# Shaping a nanobody against TmoT

The nanobody covers a patch of loops and helices on TmoT, a response regulator from Burkholderiaceae. The structures and outcomes described here are computed, not measured.

Target sequence: MDTSHIVSIVDDDDAVRLATASLVRSFGWDVNDFASAEAFLNSGRVDQTSFLISDIRMPGMSGIELHDCLLKQGHAPPTIFITAFPTAVLHAQTQAQGALALLEKPVDANVIAHWLTTALGSP

Starting nanobody: QVQLVESGGGLVQAGGSLRLSCAASESLSRFLRFGWFRQAPGPEREFVATIFIRVGTTYYRNSVKGRFTISRDNAKNTVYLQMNNMKPEDTAVYYCAARRRGGGYSVSAYTYWGQGTQVTVSS

Predicted starting complex, target first:
Amino acid sequence: MDTSHIVSIVDDDDAVRLATASLVRSFGWDVNDFASAEAFLNSGRVDQTSFLISDIRMPGMSGIELHDCLLKQGHAPPTIFITAFPTAVLHAQTQAQGALALLEKPVDANVIAHWLTTALGSP
Amino acid sequence: QVQLVESGGGLVQAGGSLRLSCAASESLSRFLRFGWFRQAPGPEREFVATIFIRVGTTYYRNSVKGRFTISRDNAKNTVYLQMNNMKPEDTAVYYCAARRRGGGYSVSAYTYWGQGTQVTVSS
Repeated sequence: MDTSHIVSIVDDDDAVRLATASLVRSFGWDVNDFASAEAFLNSGRVDQTSFLISDIRMPGMSGIELHDCLLKQGHAPPTIFITAFPTAVLHAQTQAQGALALLEKPVDANVIAHWLTTALGSP
Repeated sequence: QVQLVESGGGLVQAGGSLRLSCAASESLSRFLRFGWFRQAPGPEREFVATIFIRVGTTYYRNSVKGRFTISRDNAKNTVYLQMNNMKPEDTAVYYCAARRRGGGYSVSAYTYWGQGTQVTVSS
């Protein structure tokens, strides 16, 4: 029997993380949220994750470093990144790693809904 | 009951190419992802490649990156593994696998498996 889709959210900013989690839950998805990349990696929940939403700039391991780690382990789910300050370098880096998108904060609810539906179908 | 049927295995000389096919008995969009695994003589199946059906994101075992390509044709309900520049160490039974929902990348996470197709690379 297949398990439900879980969206994992990684962001060190408590307000942004909780708002993003609330938004994704309002679309009907199950959510786990984590205050750091390390917390996510050590959670035992990496292999449960059907979709990852990650901030890029975080203390310790960055979102890009997190995604690279997941790629090397074969655990990288479909991923979007969020950032306060997108740059051409960040777009190139995230595209090269196979991320679906890099979104500028504050993220548009319709854009997040679009990517979740596109990647996962329905909750 | 979901059925996955592999085909396209055979004998190839080192440096040659083969394309494996995995025909599914239902629409590919009913699945979160497909994977290819292989088993040489020995105890363990090893991960080769995976594709997330809806978004097309792919991941590869490092030893095959740049040589193998996983793809899908939704109209034919078929997933492919194009294997180029093959080496004797690629000799194995290759298995197609699929899952509908949830996380996990290990062999135990996949719910549906094909029967396997033998690939032999001669020097």

Numbering runs sequentially along each chain, not by an antibody scheme. Every substitution is in the nanobody, and each step is compared with the baseline, the best design so far.

## Step 1: T57I and Y105I

Thr57 in CDR2 grazes target Gly98 and Leu100, while Tyr105 in CDR3 rests on target Gly74 and His75. Would skipping this pair mean missing a better predicted binder?

Result: Yes, predicted binding is far better, and both substitutions enter the baseline. Ile57 also brushes target Pro78, and Ile105 keeps the Gly74 contact. Aliphatic side chains may suit these largely nonpolar spots, though either substitution could be responsible.

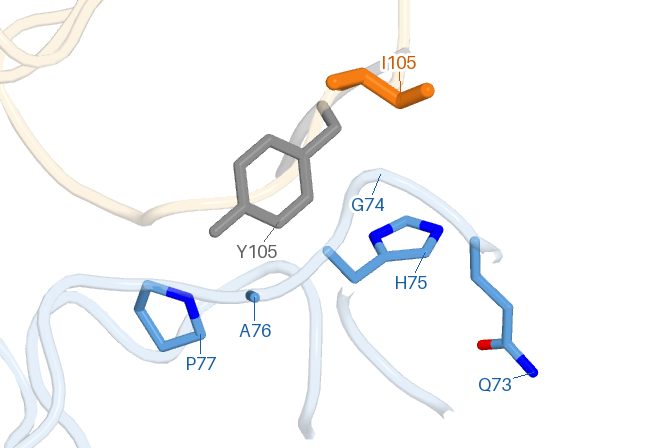
Y105I beside target Gly74 and His75, with the old side chain gray, the new one orange and target residues blue. Only one of the repeated predictions is pictured each time, with dashes for its possible hydrogen bonds; the text counts only contacts that most of the models share.

## Step 2: L32F and R33K

In CDR1, Leu32 lies against target His5 and Ser50, and Arg33 skims target Gly74. Which way does predicted binding move?

Result: Downward, so the baseline stays. Phe32 additionally reaches target Pro78 and Leu120, and Lys33 grazes target His75. However, nanobody Arg99 loses its salt bridge to target Asp47, and Gly103 loses backbone hydrogen bonds. Extra CDR1 packing may come at CDR3's expense.

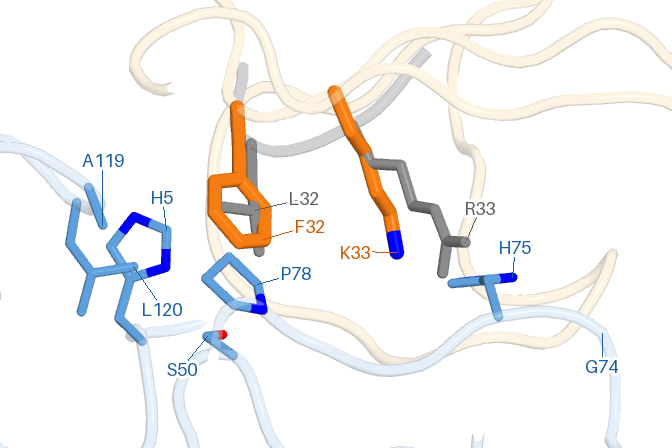
L32F and R33K with target His5, Ser50, His75, Pro78 and Leu120.

## Step 3: R54K and R100F

Arg54 in CDR2 lies along target Thr118 through Gly121. Arg100 in CDR3 only brushes target Asp2 and His5. How does this pair alter modelled recognition?

Result: Recognition worsens sharply in the model, and the pair is discarded. Lys54 loses Thr118, while Phe100 keeps the same faint contacts. Reduced packing or lost charge near Asp2 could contribute.

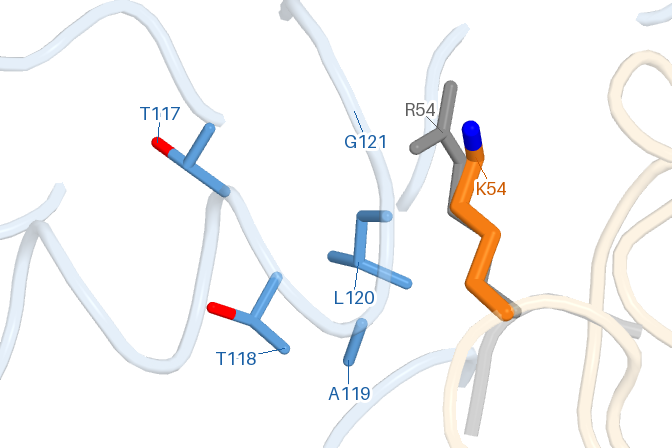
R54K beside target Thr117 through Gly121.

## Step 4: R33S and G104S

Arg33 grazes target Gly74, and Gly104 in CDR3 hydrogen-bonds with target Asp47, backbone to backbone. Does this pair make a weaker predicted binder?

Result: Yes, much weaker, so the baseline stands. Ser33 has no steady contact. Ser104 hydrogen-bonds to target Asp47 and His75, but nanobody Arg99 and Gly103 lose their bonds to Asp47. A side chain at 104 may disturb the loop's fit.

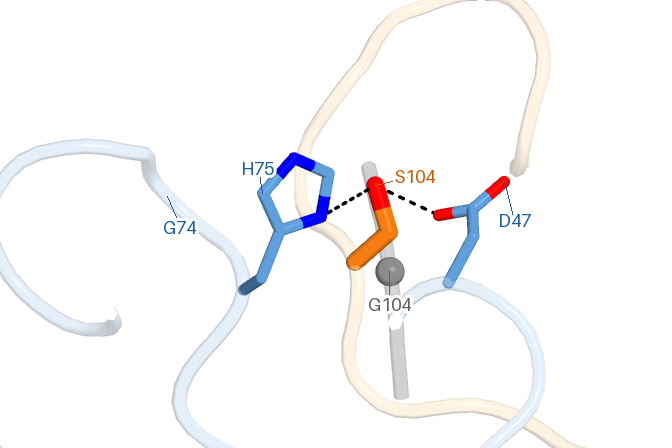
G104S with target Asp47, Gly74 and His75.

## Step 5: V55S and I105V

Val55 in CDR2 nestles among target Pro78, Leu100, Thr118 and Ala119, and Ile105 rests on target Gly74. What is the net effect on predicted binding?

Result: A large loss, and neither is kept. The model cannot place this variant reliably, so its contacts are unknown. Polar serine probably suits Val55's hydrophobic surroundings poorly, though shortening Ile105 may also matter.

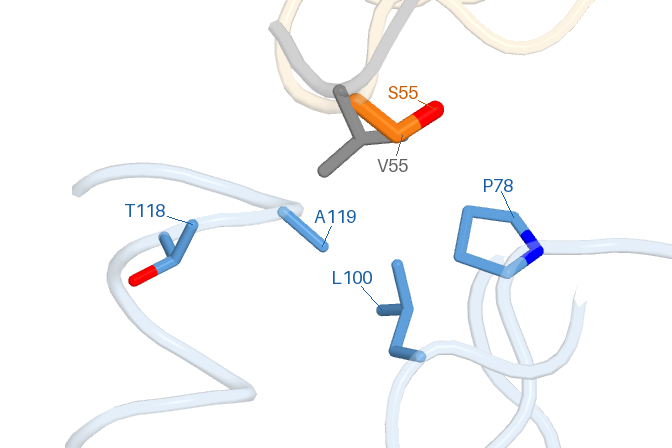
V55S laid onto the baseline's pose, among target Pro78, Leu100, Thr118 and Ala119.

## Step 6: F52I and R54K

Phe52 in CDR2 covers target Pro77 and Pro78, and Arg54 lines target Thr118 through Gly121. Would dropping this variant forfeit a better predicted binder?

Result: No, drop it; predicted binding declines steeply. Ile52 loses Pro77, while Lys54 retains arginine's packing partners. Aromatic rings stack well on proline, which may explain the loss, but R54K also features in step 3's decline.

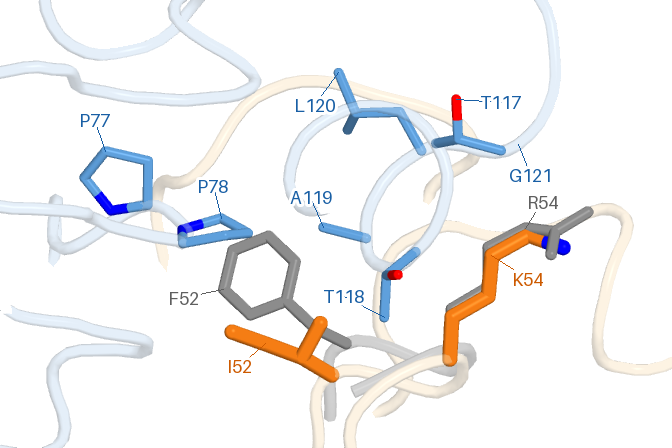
F52I and R54K with target Pro77, Pro78 and Thr118 through Gly121.

## Step 7: G103S and T111K

In CDR3, Gly103 pairs its backbone with those of target Asp47 and Thr49. Thr111 makes no steady contact. In which direction does predicted binding go?

Result: Upward, and both join the baseline. Ser103 preserves the pairing, adds a hydrogen bond to the Thr49 backbone and packs against target Pro77. Lys111 stays off the target, making the small, polar serine the likelier, though unproven, contributor.

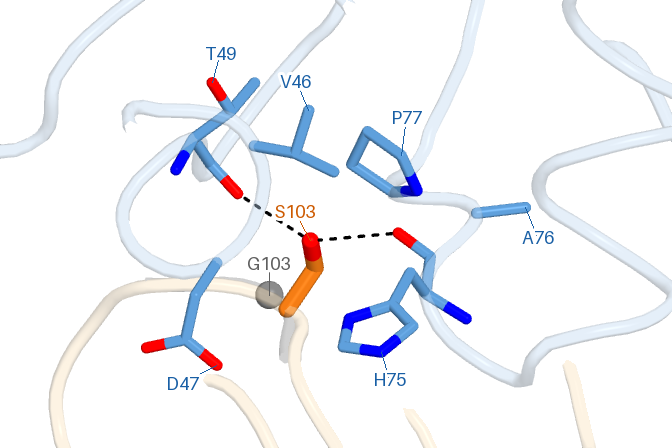
G103S with target Asp47, Thr49 and Pro77.

## Step 8: R54Y and I105G

Arg54 contacts target Ala119 through Gly121, and Ile105 sits against target Gly74. What happens to modelled recognition?

Result: Modelled recognition becomes far worse, leaving the baseline unchanged. No trustworthy binding arrangement emerges. Tyrosine may fit poorly where flexible arginine lay, and glycine removes the side-chain packing at 105.

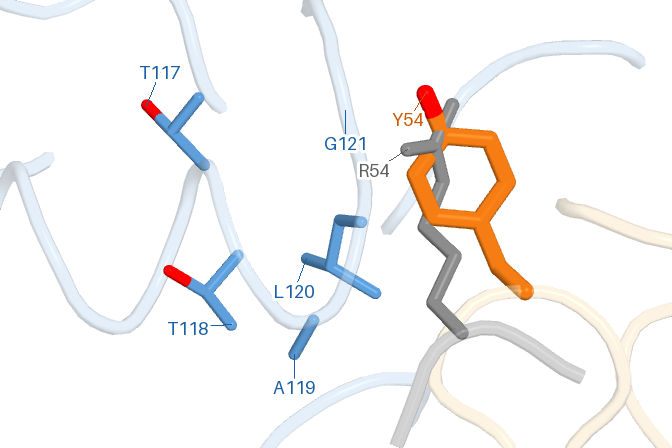
R54Y beside target Thr117 through Gly121.

## Step 9: R33Q and A109V

Arg33 now hydrogen-bonds to the backbone of target Gly74, and Ala109 in CDR3 grazes target Asp47. Is this variant predicted to bind more weakly?

Result: No, predicted binding is about equivalent, and the baseline stays. Gln33 loses steady contact. Val109 packs against Asp47, while the Arg99 salt bridge and Gly104 backbone bond to that residue disappear. New packing, including nanobody Tyr59 and Ile105 on target His75, may offset the losses.

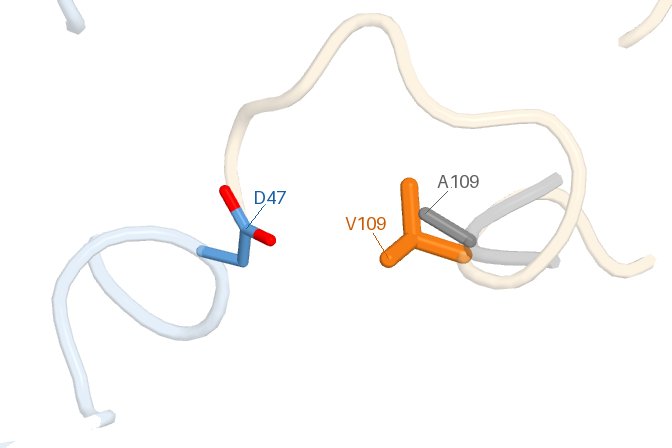
A109V beside target Asp47.

## Step 10: R100A and S103H

Arg100 brushes target His5. Ser103 hydrogen-bonds with target Asp47 and Thr49 and touches target Pro77. What is the net predicted effect?

Result: A large loss in predicted binding, so both are rejected. Ala100 still brushes His5. His103 adds target Val46, His75 and Ala76, but nanobody Arg101 loses its bond to target Asp2. Histidine may crowd this space, although Arg100 could matter beyond its slight contact.

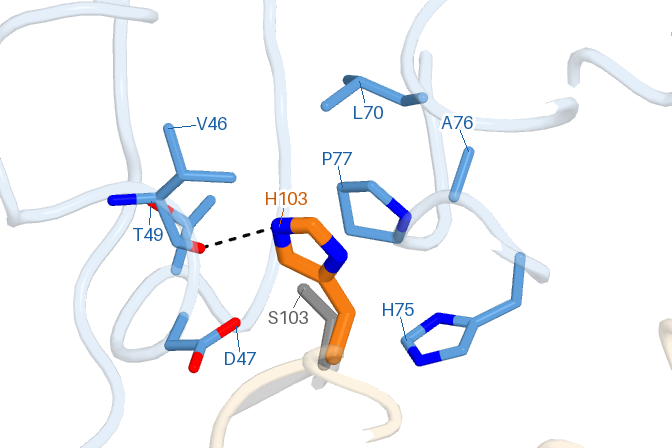
S103H with target Val46, Asp47, Thr49, His75 and Pro77.

## Step 11: Y59D and S103R

Tyr59 in CDR2 hydrogen-bonds to target Lys72's backbone and rests on target Gly74. Ser103 sits by target Asp47, Thr49 and Pro77. Would leaving this pair out cost a better predicted binder?

Result: No, leave it out; predicted binding falls sharply. Asp59 trades the Lys72 bond for one to target His75's backbone. Arg103 forms a salt bridge with Asp47, while nanobody Arg99 loses its own. Bulk at 103 again looks costly, though losing the ring at 59 may contribute.

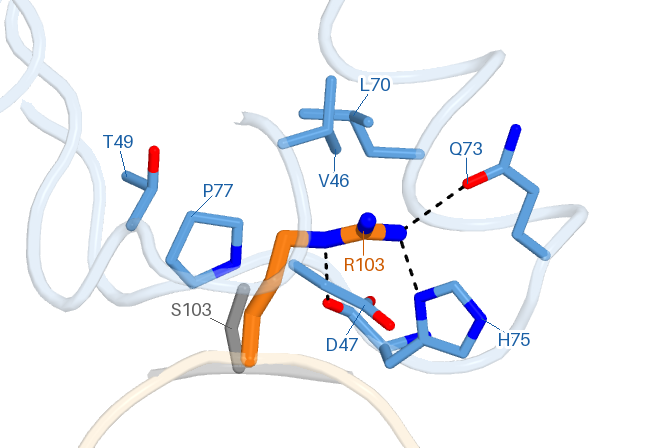
S103R with target Asp47, Thr49, Gln73, His75 and Pro77.

## Step 12: A109S and Y110F

Ala109 lightly touches target Asp47, and its CDR3 neighbour Tyr110 has no steady contact. Where does predicted binding head?

Result: Upward, and both are carried forward. Ser109 hydrogen-bonds to Asp47, Phe110 stays off the target, and nanobody Arg101 gains a salt bridge with target Asp2. A hydroxyl beside a carboxylate plausibly helps, although Phe110 could act indirectly.

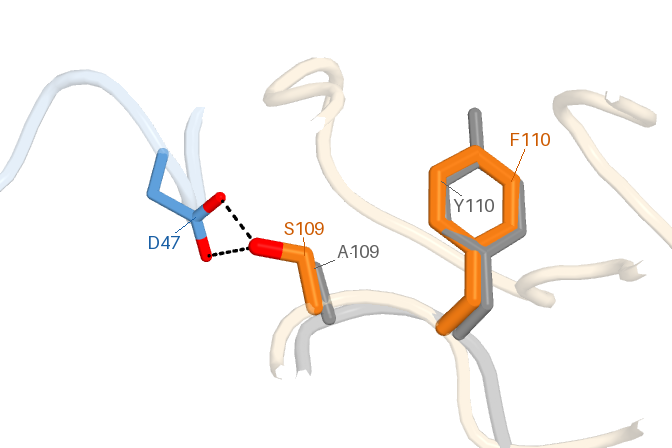
A109S and Y110F, shown with target Asp47.

## Step 13: Y59F and S106H

Tyr59 bonds to target Lys72's backbone and lies on target Gln73 and Gly74. Ser106 in CDR3 skims target Asp47 and His75. How does modelled recognition respond?

Result: It is essentially unchanged in the model, so the baseline holds. Phe59 loses the hydrogen bond but packs along Lys72 through Gly74, and His106 leans on His75. The hydroxyl at 59 may be dispensable, or new packing may compensate.

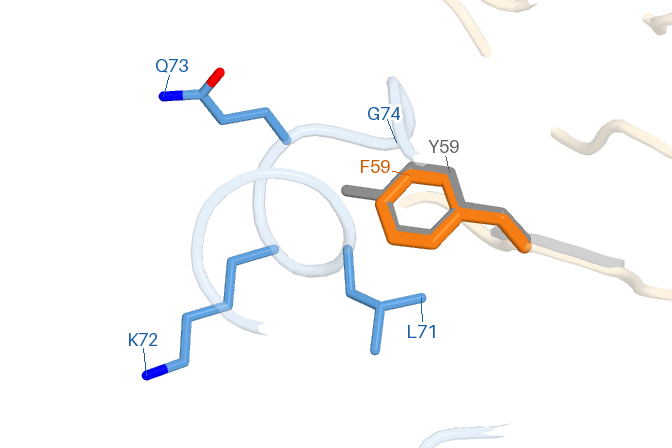
Y59F beside target Leu71 through Gly74.

## Step 14: Y59F and G104N

Tyr59 contacts target Lys72 through Gly74, and Gly104 pairs with target Asp47's backbone. Does this combination weaken predicted binding?

Result: Yes, it is a weaker predicted binder and is not kept. Phe59 again loses the Lys72 bond. Asn104 keeps the backbone pairing and presses against target Asp47 and His75. Since step 13 tolerates Y59F, suspicion falls on G104N, perhaps because this loop needs glycine's flexibility.

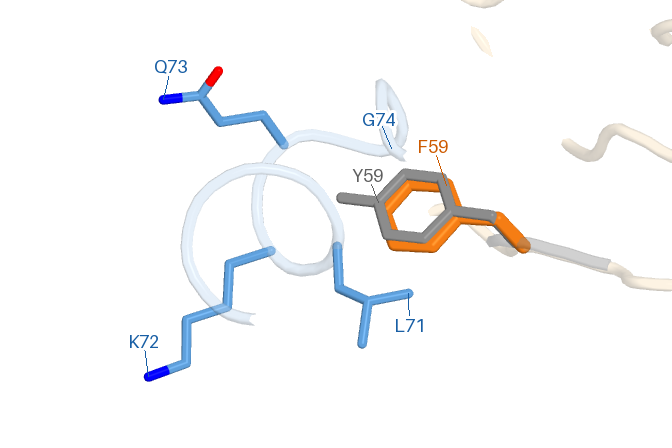
Y59F with target Leu71, Lys72, Gln73 and Gly74.

## Step 15: R99Q and G104N

Arg99 in CDR3 holds target Asp47 through a salt bridge and a hydrogen bond to its backbone. Gly104 bonds to the same backbone. What is the net change in predicted binding?

Result: A large loss, and the baseline remains. The model finds no dependable placement for this variant. Neutral glutamine cannot form the salt bridge, which probably compounds the suspected cost of Asn104.

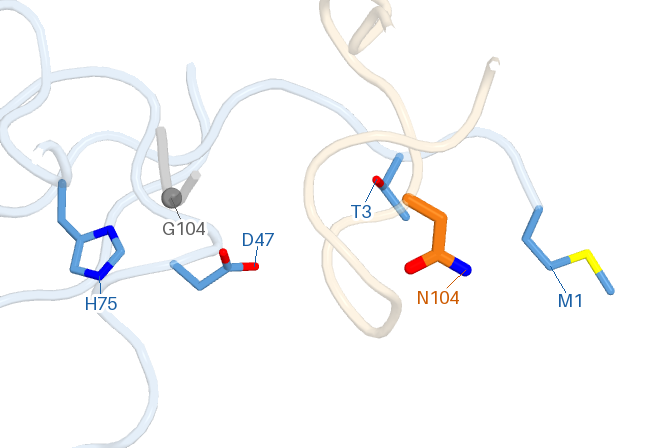
G104N laid onto the baseline's pose, with target Asp47 and His75.

## What TmoT wants from a binder

The best design comes from step 12 and carries T57I, G103S, Y105I, A109S, Y110F and T111K. Its interface is modelled confidently, and its predicted binding is far better than the starting nanobody's.

Final nanobody: QVQLVESGGGLVQAGGSLRLSCAASESLSRFLRFGWFRQAPGPEREFVATIFIRVGITYYRNSVKGRFTISRDNAKNTVYLQMNNMKPEDTAVYYCAARRRGSGISVSSFKYWGQGTQVTVSS

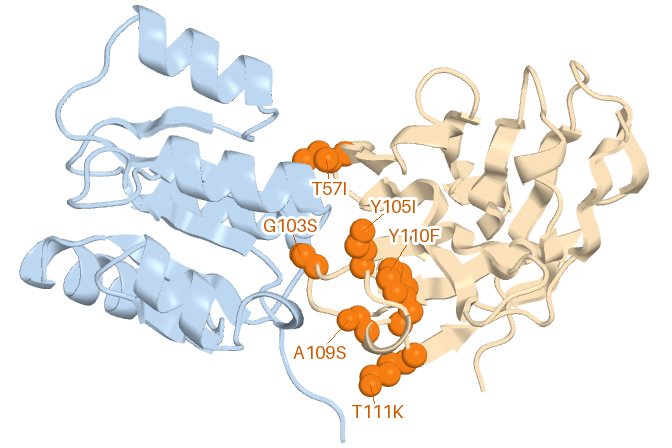
The final complex, with the target pale blue, the nanobody pale orange and side chains that differ from the start as orange spheres.

Because substitutions come in pairs, preferences at single positions are inferences. In CDR3, the predictions favor a polar grip on target Asp47: positive Arg99, a hydroxyl at 109, and small Ser103 and Gly104 for backbone pairing. Nanobody Arg101 meets target Asp2, and Ile105 covers target Gly74.

Elsewhere they favor close packing: Leu32 against target His5, aromatic Phe52 on target Pro77 and Pro78, long Arg54 along target Ala119 through Gly121, hydrophobic Val55 and Ile57 by target Leu100, and an aromatic ring at 59 beside target Gln73 and Gly74.

The predictions argue against bulk at nanobody position 103, a side chain at 104, polarity at 55, shrinking Ile105, and replacing Arg54, Arg99 or Arg100. Added contacts alone are a poor guide, especially when they loosen the hold on target Asp47.